Exploring a nanobody's interface with a RelE/ParE toxin

The target is a RelE/ParE family toxin from a type II toxin-antitoxin system of Actinomadura. The site is a largely helical surface, a hydrophobic patch bordered by charged residues. The binder is a nanobody, with residues numbered sequentially along each chain rather than by an antibody scheme.

Target sequence: MGGGGPTGGDVPRGGHALPARGNRVKIEWSPAAKRSAARFMRDQDGMCRLVAAIDRLADDPRPPDAFIRGEYHRLRIGPYRVMYLIQDQLITIDHVDRIADQGE

Starting nanobody: QVQLQESGGGSVQAGGSLRLSCVASGSGFIVLDVDWYRQAPGKQRELVAGITISGRTNYGDFVKGRFTISRDNAKNTVYLQMDSLKPEDTAVYYCAAKFLIDFDSTGTYWGHGTQVTVSS

Computed backbone of the complex, before any changes:
């Protein structure tokens, strides 16, 4: 049965997820971050790059291009800014904005 | 509507190579993780390779460095380069992708499969 069988969802492997990725820092999105990012879903390429960059934070939580102010880290991905917090082994995505929306 | 399409299968002699493609089409989604599975007649489906949105990869034990998974996010395409093919690699190969649909909801979709036949 090609194409996931007759209904496309009939052949789950229970393990839709990849094997464990080792000792990566966990990433969690706040409800506010999800809402703020959802505004930009029409920019599929931009949002794909943003989600990929956030996924890389699990391996490198403090990249050199992140700006630090107080407890917050700010990372720019194209026209977007992501605000996040690092607490032990957890990164919390706090907010996503587009730079033009922030006073332009 | 999200759709996945595999391509690149075919027949090849042992020792040969094939490159499979899995293309996601539609709108309103982000492709997160993508896995390739294979299933030979009478056997259980098994994981071949997986790749995350950021490019981290993993492989089934039987691959032993012969296959390479990669992705081009701009094209919503994931590739499986298969080298040093053996008759036991004969199977239908499926891609399965996890999609982010509303930034909070995810779903897994499967392609239709592409046949790979390796003759001795």
């Amino acid at each position: 049965m090609g194409g996931g069988g007759p209904t496309g969802g009939d052949v789950p492997r229970g393990g839709h997820a990849l094997p464990a990725r080792g000792n990566r820092v966990k990433i969690e999105w706040s409800p506010a971050a999800k809402r703020s990012a959802a505004r930009f879903m029409r920019d599929q390429d931009g949002m794909c790059r943003l989600v990929a960059a956030i996924d890389r934070l699990a391996d490198d939580p403090r990249p050199p291009d992140a700006f630090i102010r107080g407890e917050y880290h700010r990372l720019r991905i194209g026209p977007y800014r992501v605000m996040y917090l690092i607490q032990d082994q957890l990164i919390t995505i706090d907010h996503v904005d587009r730079i033009a929306d922030q006073g332009e | 509507q999200v759709q996945l399409q595999e391509s690149g299968g075919g027949s090849v002699q042992a020792g040969g190579s094939l490159r499979l493609s899995c293309v996601a089409s539609g709108s309103g989604f982000i492709v997160l993780d993508v896995d390739w599975y294979r299933q030979a007649p009478g056997k259980q489906r098994e994981l071949v390779a997986g790749i995350t949105i950021s490019g981290r990869t993993n492989y089934g034990d039987f691959v032993k460095g012969r296959f390479t998974i990669s992705r081009d996010n701009a094209k919503n395409t994931v590739y499986l380069q298969m080298d040093s093919l053996k008759p036991e690699d004969t199977a239908v190969y499926y891609c399965a992708a996890k999609f982010l649909i509303d930034f909070d909801s995810t779903g897994t979709y499967w392609g239709h499969g592409t046949q790979v036949t390796v003759s001795s």

Nothing here was made or tested, so all structures and binding effects are predictions. Each variant is compared with the parent, the best design so far, and its changes carry forward only if it becomes the new parent.

Binder Ile30, in CDR1, touches target Met41, Met47 and Cys48, and binder Asp35 touches target Leu18. After Ile30 to Val and Asp35 to Glu, how well does the nanobody bind?

Prediction: Probably about as well as before, so the parent stays. Val30 keeps those partners and adds target Val51, while Glu35 has no steady contact. A smaller hydrophobic side chain seems adequate at 30.

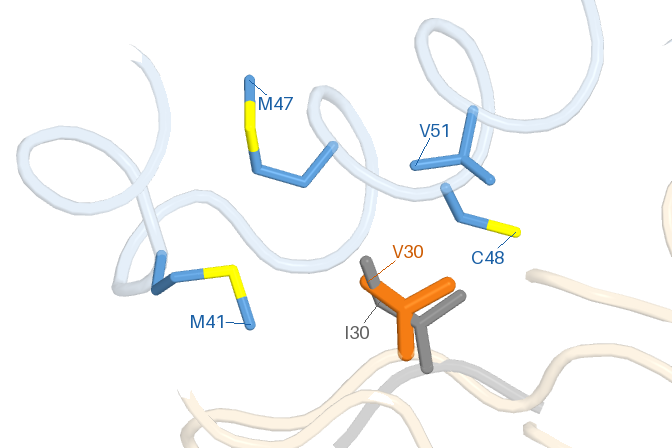
Ile30 to Val beside target Met41, Met47, Cys48 and Val51, with the old side chain gray, the new one orange and the target blue. In every panel, a dashed line is a polar contact in that particular model; a bond that most other predictions lack is treated as absent in the text.

Binder Ser105, in CDR3, has no lasting contact with the target. Is Ser105 to Leu harmful or helpful?

Prediction: Helpful, and this becomes the parent. Leu105 makes no steady contact either, but the pose shifts, bringing binder Ile30 and Leu100 against target Val51 while some contacts with target Cys48 and Arg24 lapse. The benefit may be indirect, through loop shape.

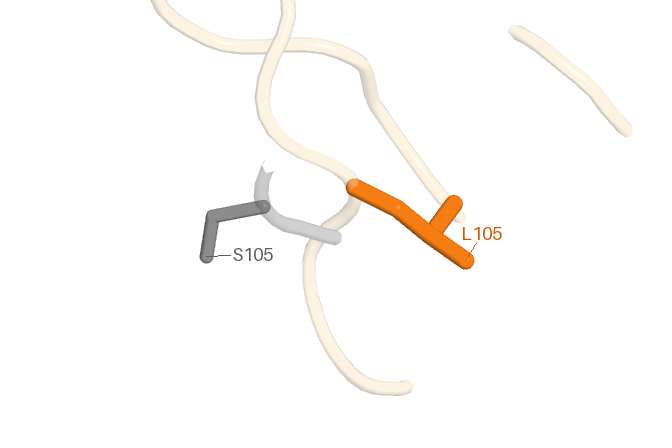
Ser105 to Leu, with the old binder overlaid on the new pose and no target residue near enough to draw.

Binder Leu100, in CDR3, now rests on target Val51. Would swapping Leu100 to Met be an upgrade?

Prediction: No, more of a wash. Met100 touches the same valine, suggesting that either hydrophobic side chain serves. The parent stays.

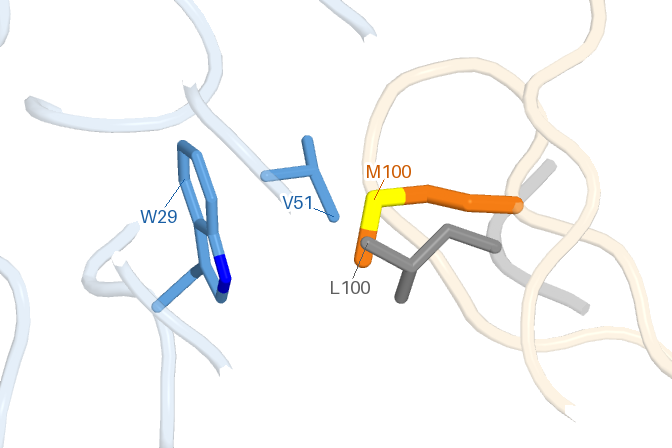
Leu100 to Met near target Trp29 and Val51.

Binder Ile51, in CDR2, has no steady contact. In CDR3, Asp102 grazes target Lys34, and Phe103 lies against target Trp29, Lys34, Ala37 and Met41. Do Ile51 to Val, Asp102 to Arg and Phe103 to Tyr leave binding better or worse?

Prediction: Much worse. The binder's Val51 stays out of contact and Arg102 reaches target Ala38, but Tyr103 loses the phenylalanine's contacts, and binder Asp104 loses its salt bridge to target Lys34. A hydroxyl may suit this greasy patch poorly, though any of the changes could contribute.

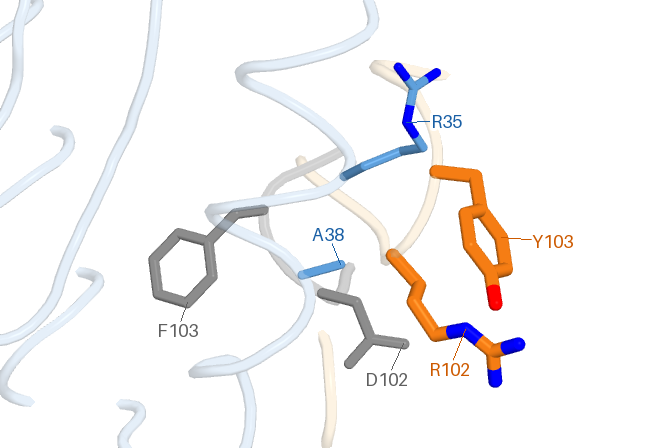
Phe103 to Tyr and Asp102 to Arg near target Arg35 and Ala38, with the old binder overlaid on the new pose.

The parent's Ile30 touches target Met41, Met47 and Val51, while Phe103 occupies the patch by target Trp29. Do Ile30 to Val and Phe103 to Met tend to improve or spoil binding?

Prediction: They tend to spoil it. Val30 trades target Val51 for Cys48. Met103 keeps the ring's partners and adds target Ala38, but the Asp104 salt bridge disappears. Since Val30 seemed tolerated earlier, the likelier cause is exchanging a rigid ring for a flexible chain.

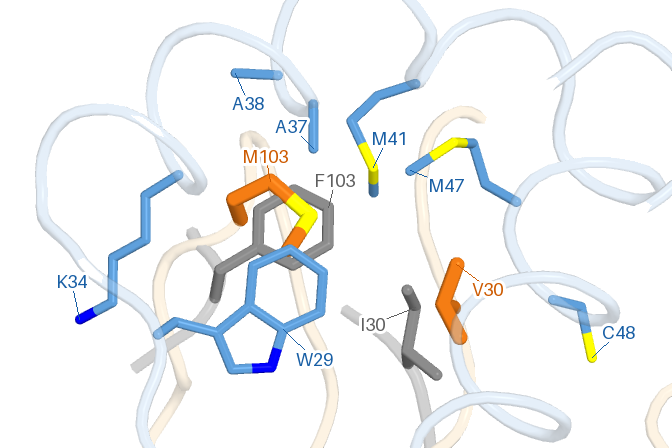
Phe103 to Met and Ile30 to Val among target Trp29, Lys34, Ala37, Ala38, Met41, Met47 and Cys48.

Binder Gly28, in CDR1, brushes target Met41. In CDR3, Phe99 has no steady partner and Leu100 touches target Val51. How does the nanobody fare after Gly28 to Ile, Phe99 to Ile and Leu100 to Met?

Prediction: It probably binds better, and all three changes enter the parent. Ile28 lies against target Met41 and Gln44, Ile99 and Met100 make no steady contact, and binder Asn58 gains a hydrogen bond to target Arg21. Adding a side chain at 28 plausibly buries more surface, but the credit is shared.

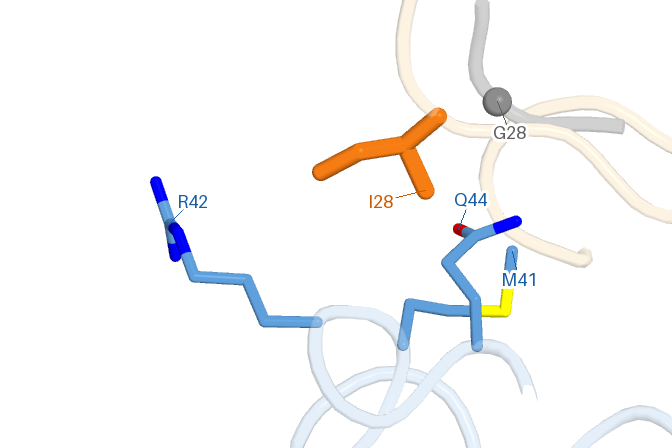
Gly28 to Ile beside target Met41, Arg42 and Gln44.

In CDR2, binder Ile51 skims target Arg21. Binder Arg56 forms a salt bridge with target Asp59, hydrogen-bonds to the backbone of Ala20 and lies against the like-charged Arg24. Are Ile51 to Phe and Arg56 to Met harmful or helpful?

Prediction: Very harmful. The nanobody takes a different pose, with Met56 out of contact and Phe51 making a backbone hydrogen bond to target His16. Methionine cannot form the salt bridge, which may have anchored the loop, although the bulkier Phe51 could also matter.

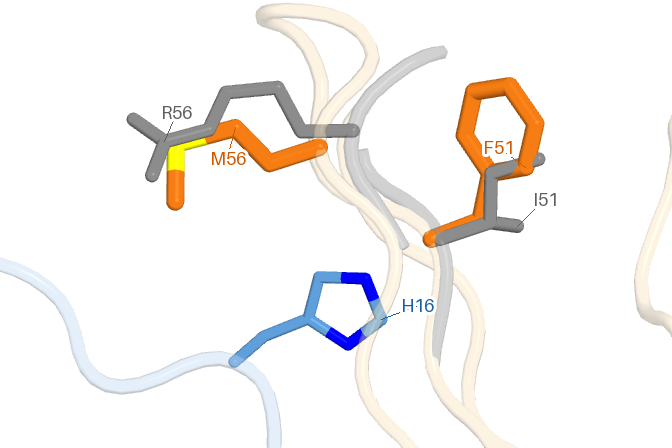
Arg56 to Met and Ile51 to Phe with target His16, the old binder overlaid on the new pose.

Binder Ile101, in CDR3, holds no steady contact. Suppose we change Ile101 to Leu: is that an upgrade?

Prediction: No, binding looks about level. Leu101 only grazes target Met41, so reshaping this side chain seems to matter little. The parent stays.

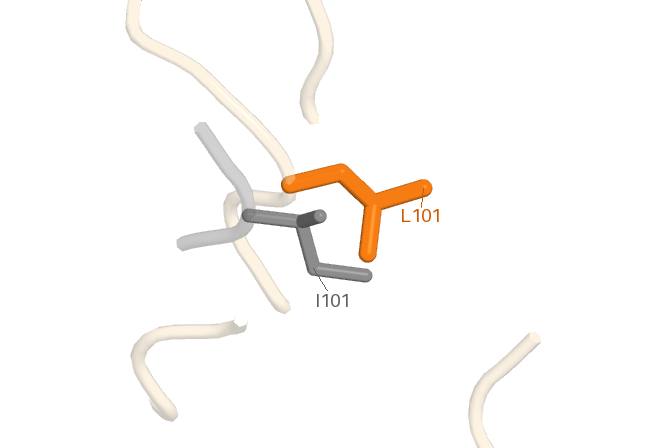
Ile101 to Leu, with no target residue close enough to draw.

Binder Thr106, also in CDR3, lacks a regular target partner. Does Thr106 to Ile leave binding better or worse?

Prediction: Neither, and the parent stays. Ile106 finds no partner either, so its extra hydrophobic surface presumably has nothing on the target to cover.

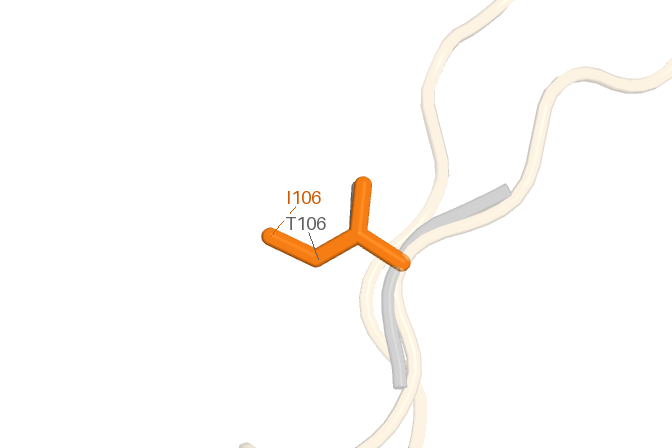
Thr106 to Ile, with the old binder overlaid on the new pose and no target residue nearby.

Binder Phe29, in CDR1, makes a backbone hydrogen bond to target Gln44, and binder Arg56 pairs with target Asp59. Do Phe29 to Trp and Arg56 to Asp tend to improve or spoil binding?

Prediction: They spoil it badly. The new tryptophan keeps the bond and touches target Met41 and Met47, but binder Ile28 and Ile30 lose Met41. Asp56 sits near target Asp55 and Asp59, and binder Thr52 loses its hydrogen bond to Asp55. Repulsion replacing attraction is a likely cause, perhaps alongside crowding by the larger ring.

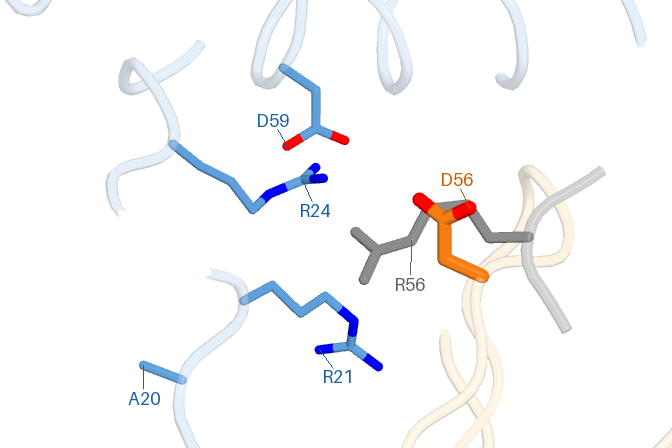
Arg56 to Asp near target Ala20, Arg21, Arg24 and Asp59.

The parent's Phe29 engages the target through that backbone bond to Gln44. How well does the nanobody bind after Phe29 to Glu alone?

Prediction: Probably far less well. Glu29 keeps the bond and touches target Met41, which binder Ile28 loses. The side chain evidently matters, perhaps because a charge is costly beside hydrophobic surface or because the ring supports the loop.

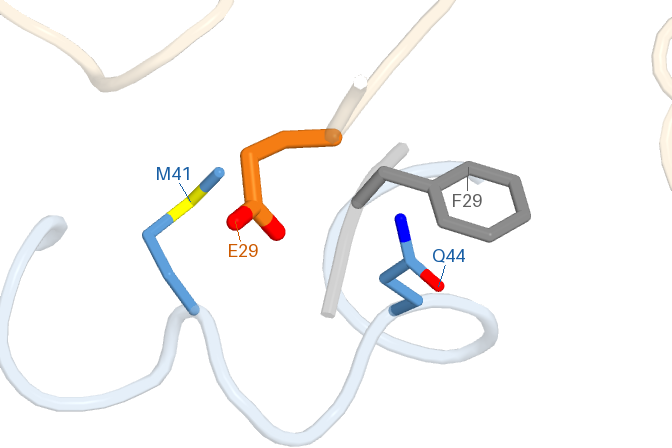
Phe29 to Glu beside target Met41 and Gln44.

Binder Ile53, in CDR2, covers target Cys48, Val51, Ala52 and Asp55. Binder Phe103 now touches target Trp29, Lys34, Ala37, Ala38, Met41, Met47 and Val51. Are Ile53 to Gly and Phe103 to Tyr harmful or helpful?

Prediction: Severely harmful. No reliable pose emerges, so new contacts cannot be read. Glycine removes a hydrophobic side chain and tyrosine adds a polar group, and either could undermine the interface.

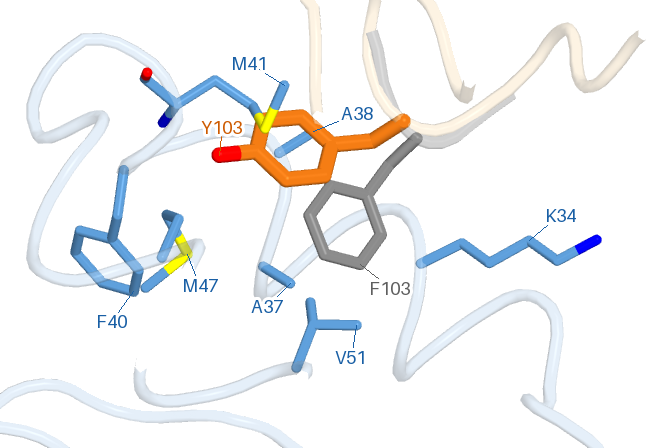
Phe103 to Tyr, overlaid on the earlier design's pose, among target Lys34, Ala37, Ala38, Phe40, Met41, Met47 and Val51.

In CDR3, binder Asp102 lightly touches target Ala38 and Met41, and Gly107 has no steady contact. Would Asp102 to Ser with Gly107 to Glu be an upgrade?

Prediction: Yes, and both changes enter the parent. Ser102 grazes target Met41 and Glu107 stays out of contact. As the pose shifts, binder Phe29 settles against target Met41, Gln44 and Met47, while binder Ile28 and Ile30 leave Met41. Removing a charge beside the hydrophobic patch may help, but neither change is isolated.

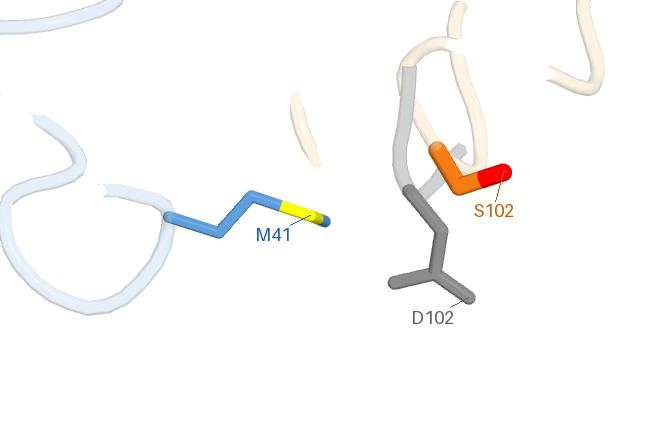
Asp102 to Ser beside target Met41.

Binder Ser54, in CDR2, touches target Ala52 and hydrogen-bonds to Asp55 through side chain and backbone. Binder Phe103 still occupies its patch. Do Ser54 to Val and Phe103 to Tyr leave binding better or worse?

Prediction: Far worse, with no trustworthy pose. Valine lacks the hydroxyl that serine offers Asp55, and Tyr103 again accompanies a large loss, so either may be responsible.

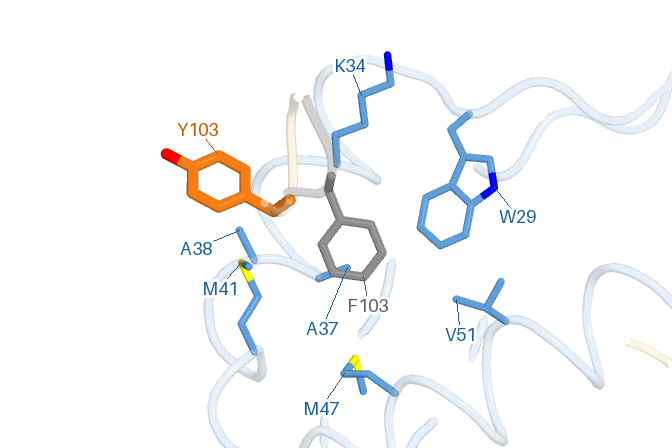
Phe103 to Tyr, overlaid on the earlier design's pose, among target Trp29, Lys34, Ala37, Ala38, Met41, Met47 and Val51.

Binder Phe29 now nestles against target Met41, Gln44 and Met47, and Ser102 brushes Met41. Do Phe29 to His and Ser102 to Tyr tend to improve or spoil binding?

Prediction: They spoil it greatly. His29 keeps only the backbone bond, Tyr102 skims target Ala38 and Met41, and binder Phe103 loses target Lys34 and Ala38 while gaining Val51. A polar ring may suit the methionines poorly, and added bulk at 102 may disturb its neighbor.

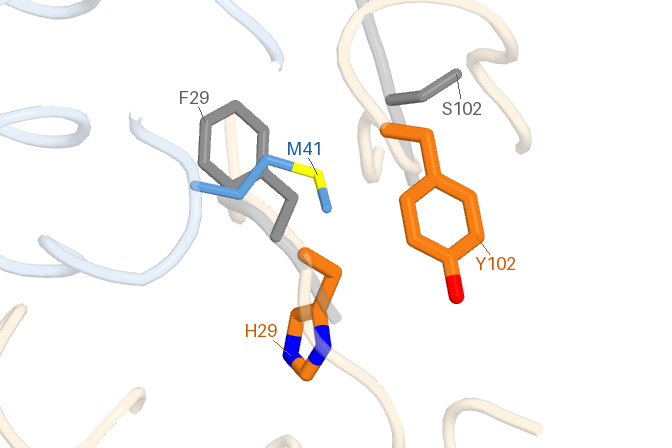
Phe29 to His and Ser102 to Tyr near target Met41, with the old binder overlaid on the new pose.

In CDR1, binder Leu32 just reaches target Val51, and Phe29 rests on target Met41, Gln44 and Met47. After Phe29 to Tyr and Leu32 to Val, how well does the nanobody bind?

Prediction: Probably much less well. Tyr29 retains only the backbone bond, Val32 has no steady contact, and binder Ile30 trades target Val51 for Met41. Even one added hydroxyl may unseat the ring, though the shorter Val32 could share the blame.

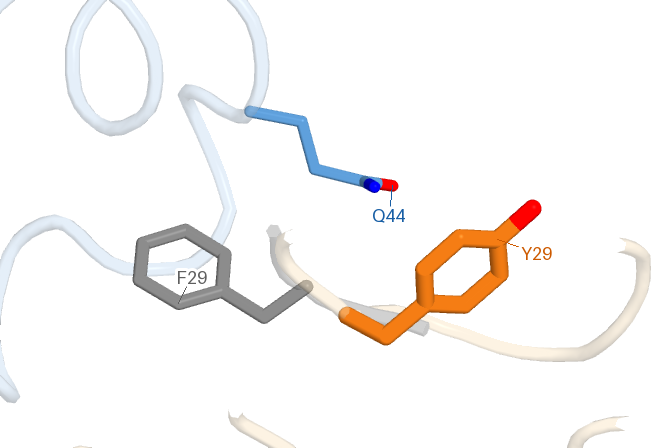
Phe29 to Tyr near target Gln44, with the old binder overlaid on the new pose.

The best design carries Gly28 to Ile, Phe99 to Ile, Leu100 to Met, Asp102 to Ser, Ser105 to Leu and Gly107 to Glu. It is predicted to bind far better than the start, with a confidently modelled interface.

Final nanobody: QVQLQESGGGSVQAGGSLRLSCVASGSIFIVLDVDWYRQAPGKQRELVAGITISGRTNYGDFVKGRFTISRDNAKNTVYLQMDSLKPEDTAVYYCAAKIMISFDLTETYWGHGTQVTVSS

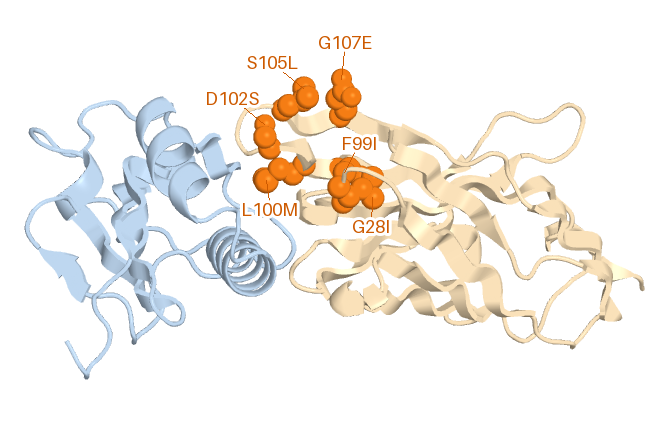
The final complex, with the target pale blue, the binder pale orange and side chains that differ from the start as orange spheres.

For this target, the predictions favor hydrophobic side chains over the patch and polar partners at its acidic edge. Binder Phe29 covers target Met41 and Met47, Phe103 spans target Trp29, Ala37, Ala38 and the same methionines, and Ile30 and Ile53 meet around target Val51. At the edge, binder Thr52 and Ser54 hydrogen-bond to target Asp55, and binder Arg56 supplies a positive charge for target Asp59.

The predictions argue against replacing either phenylalanine, even with tyrosine, stripping the side chain from 53, removing the hydroxyl at 54, or neutralizing or reversing the charge at 56. Of these, only Phe29 to Glu is tried alone, so the rest are less certain. The predicted gains come from changes around these anchors, often at positions with little direct contact, which may help the loops seat them.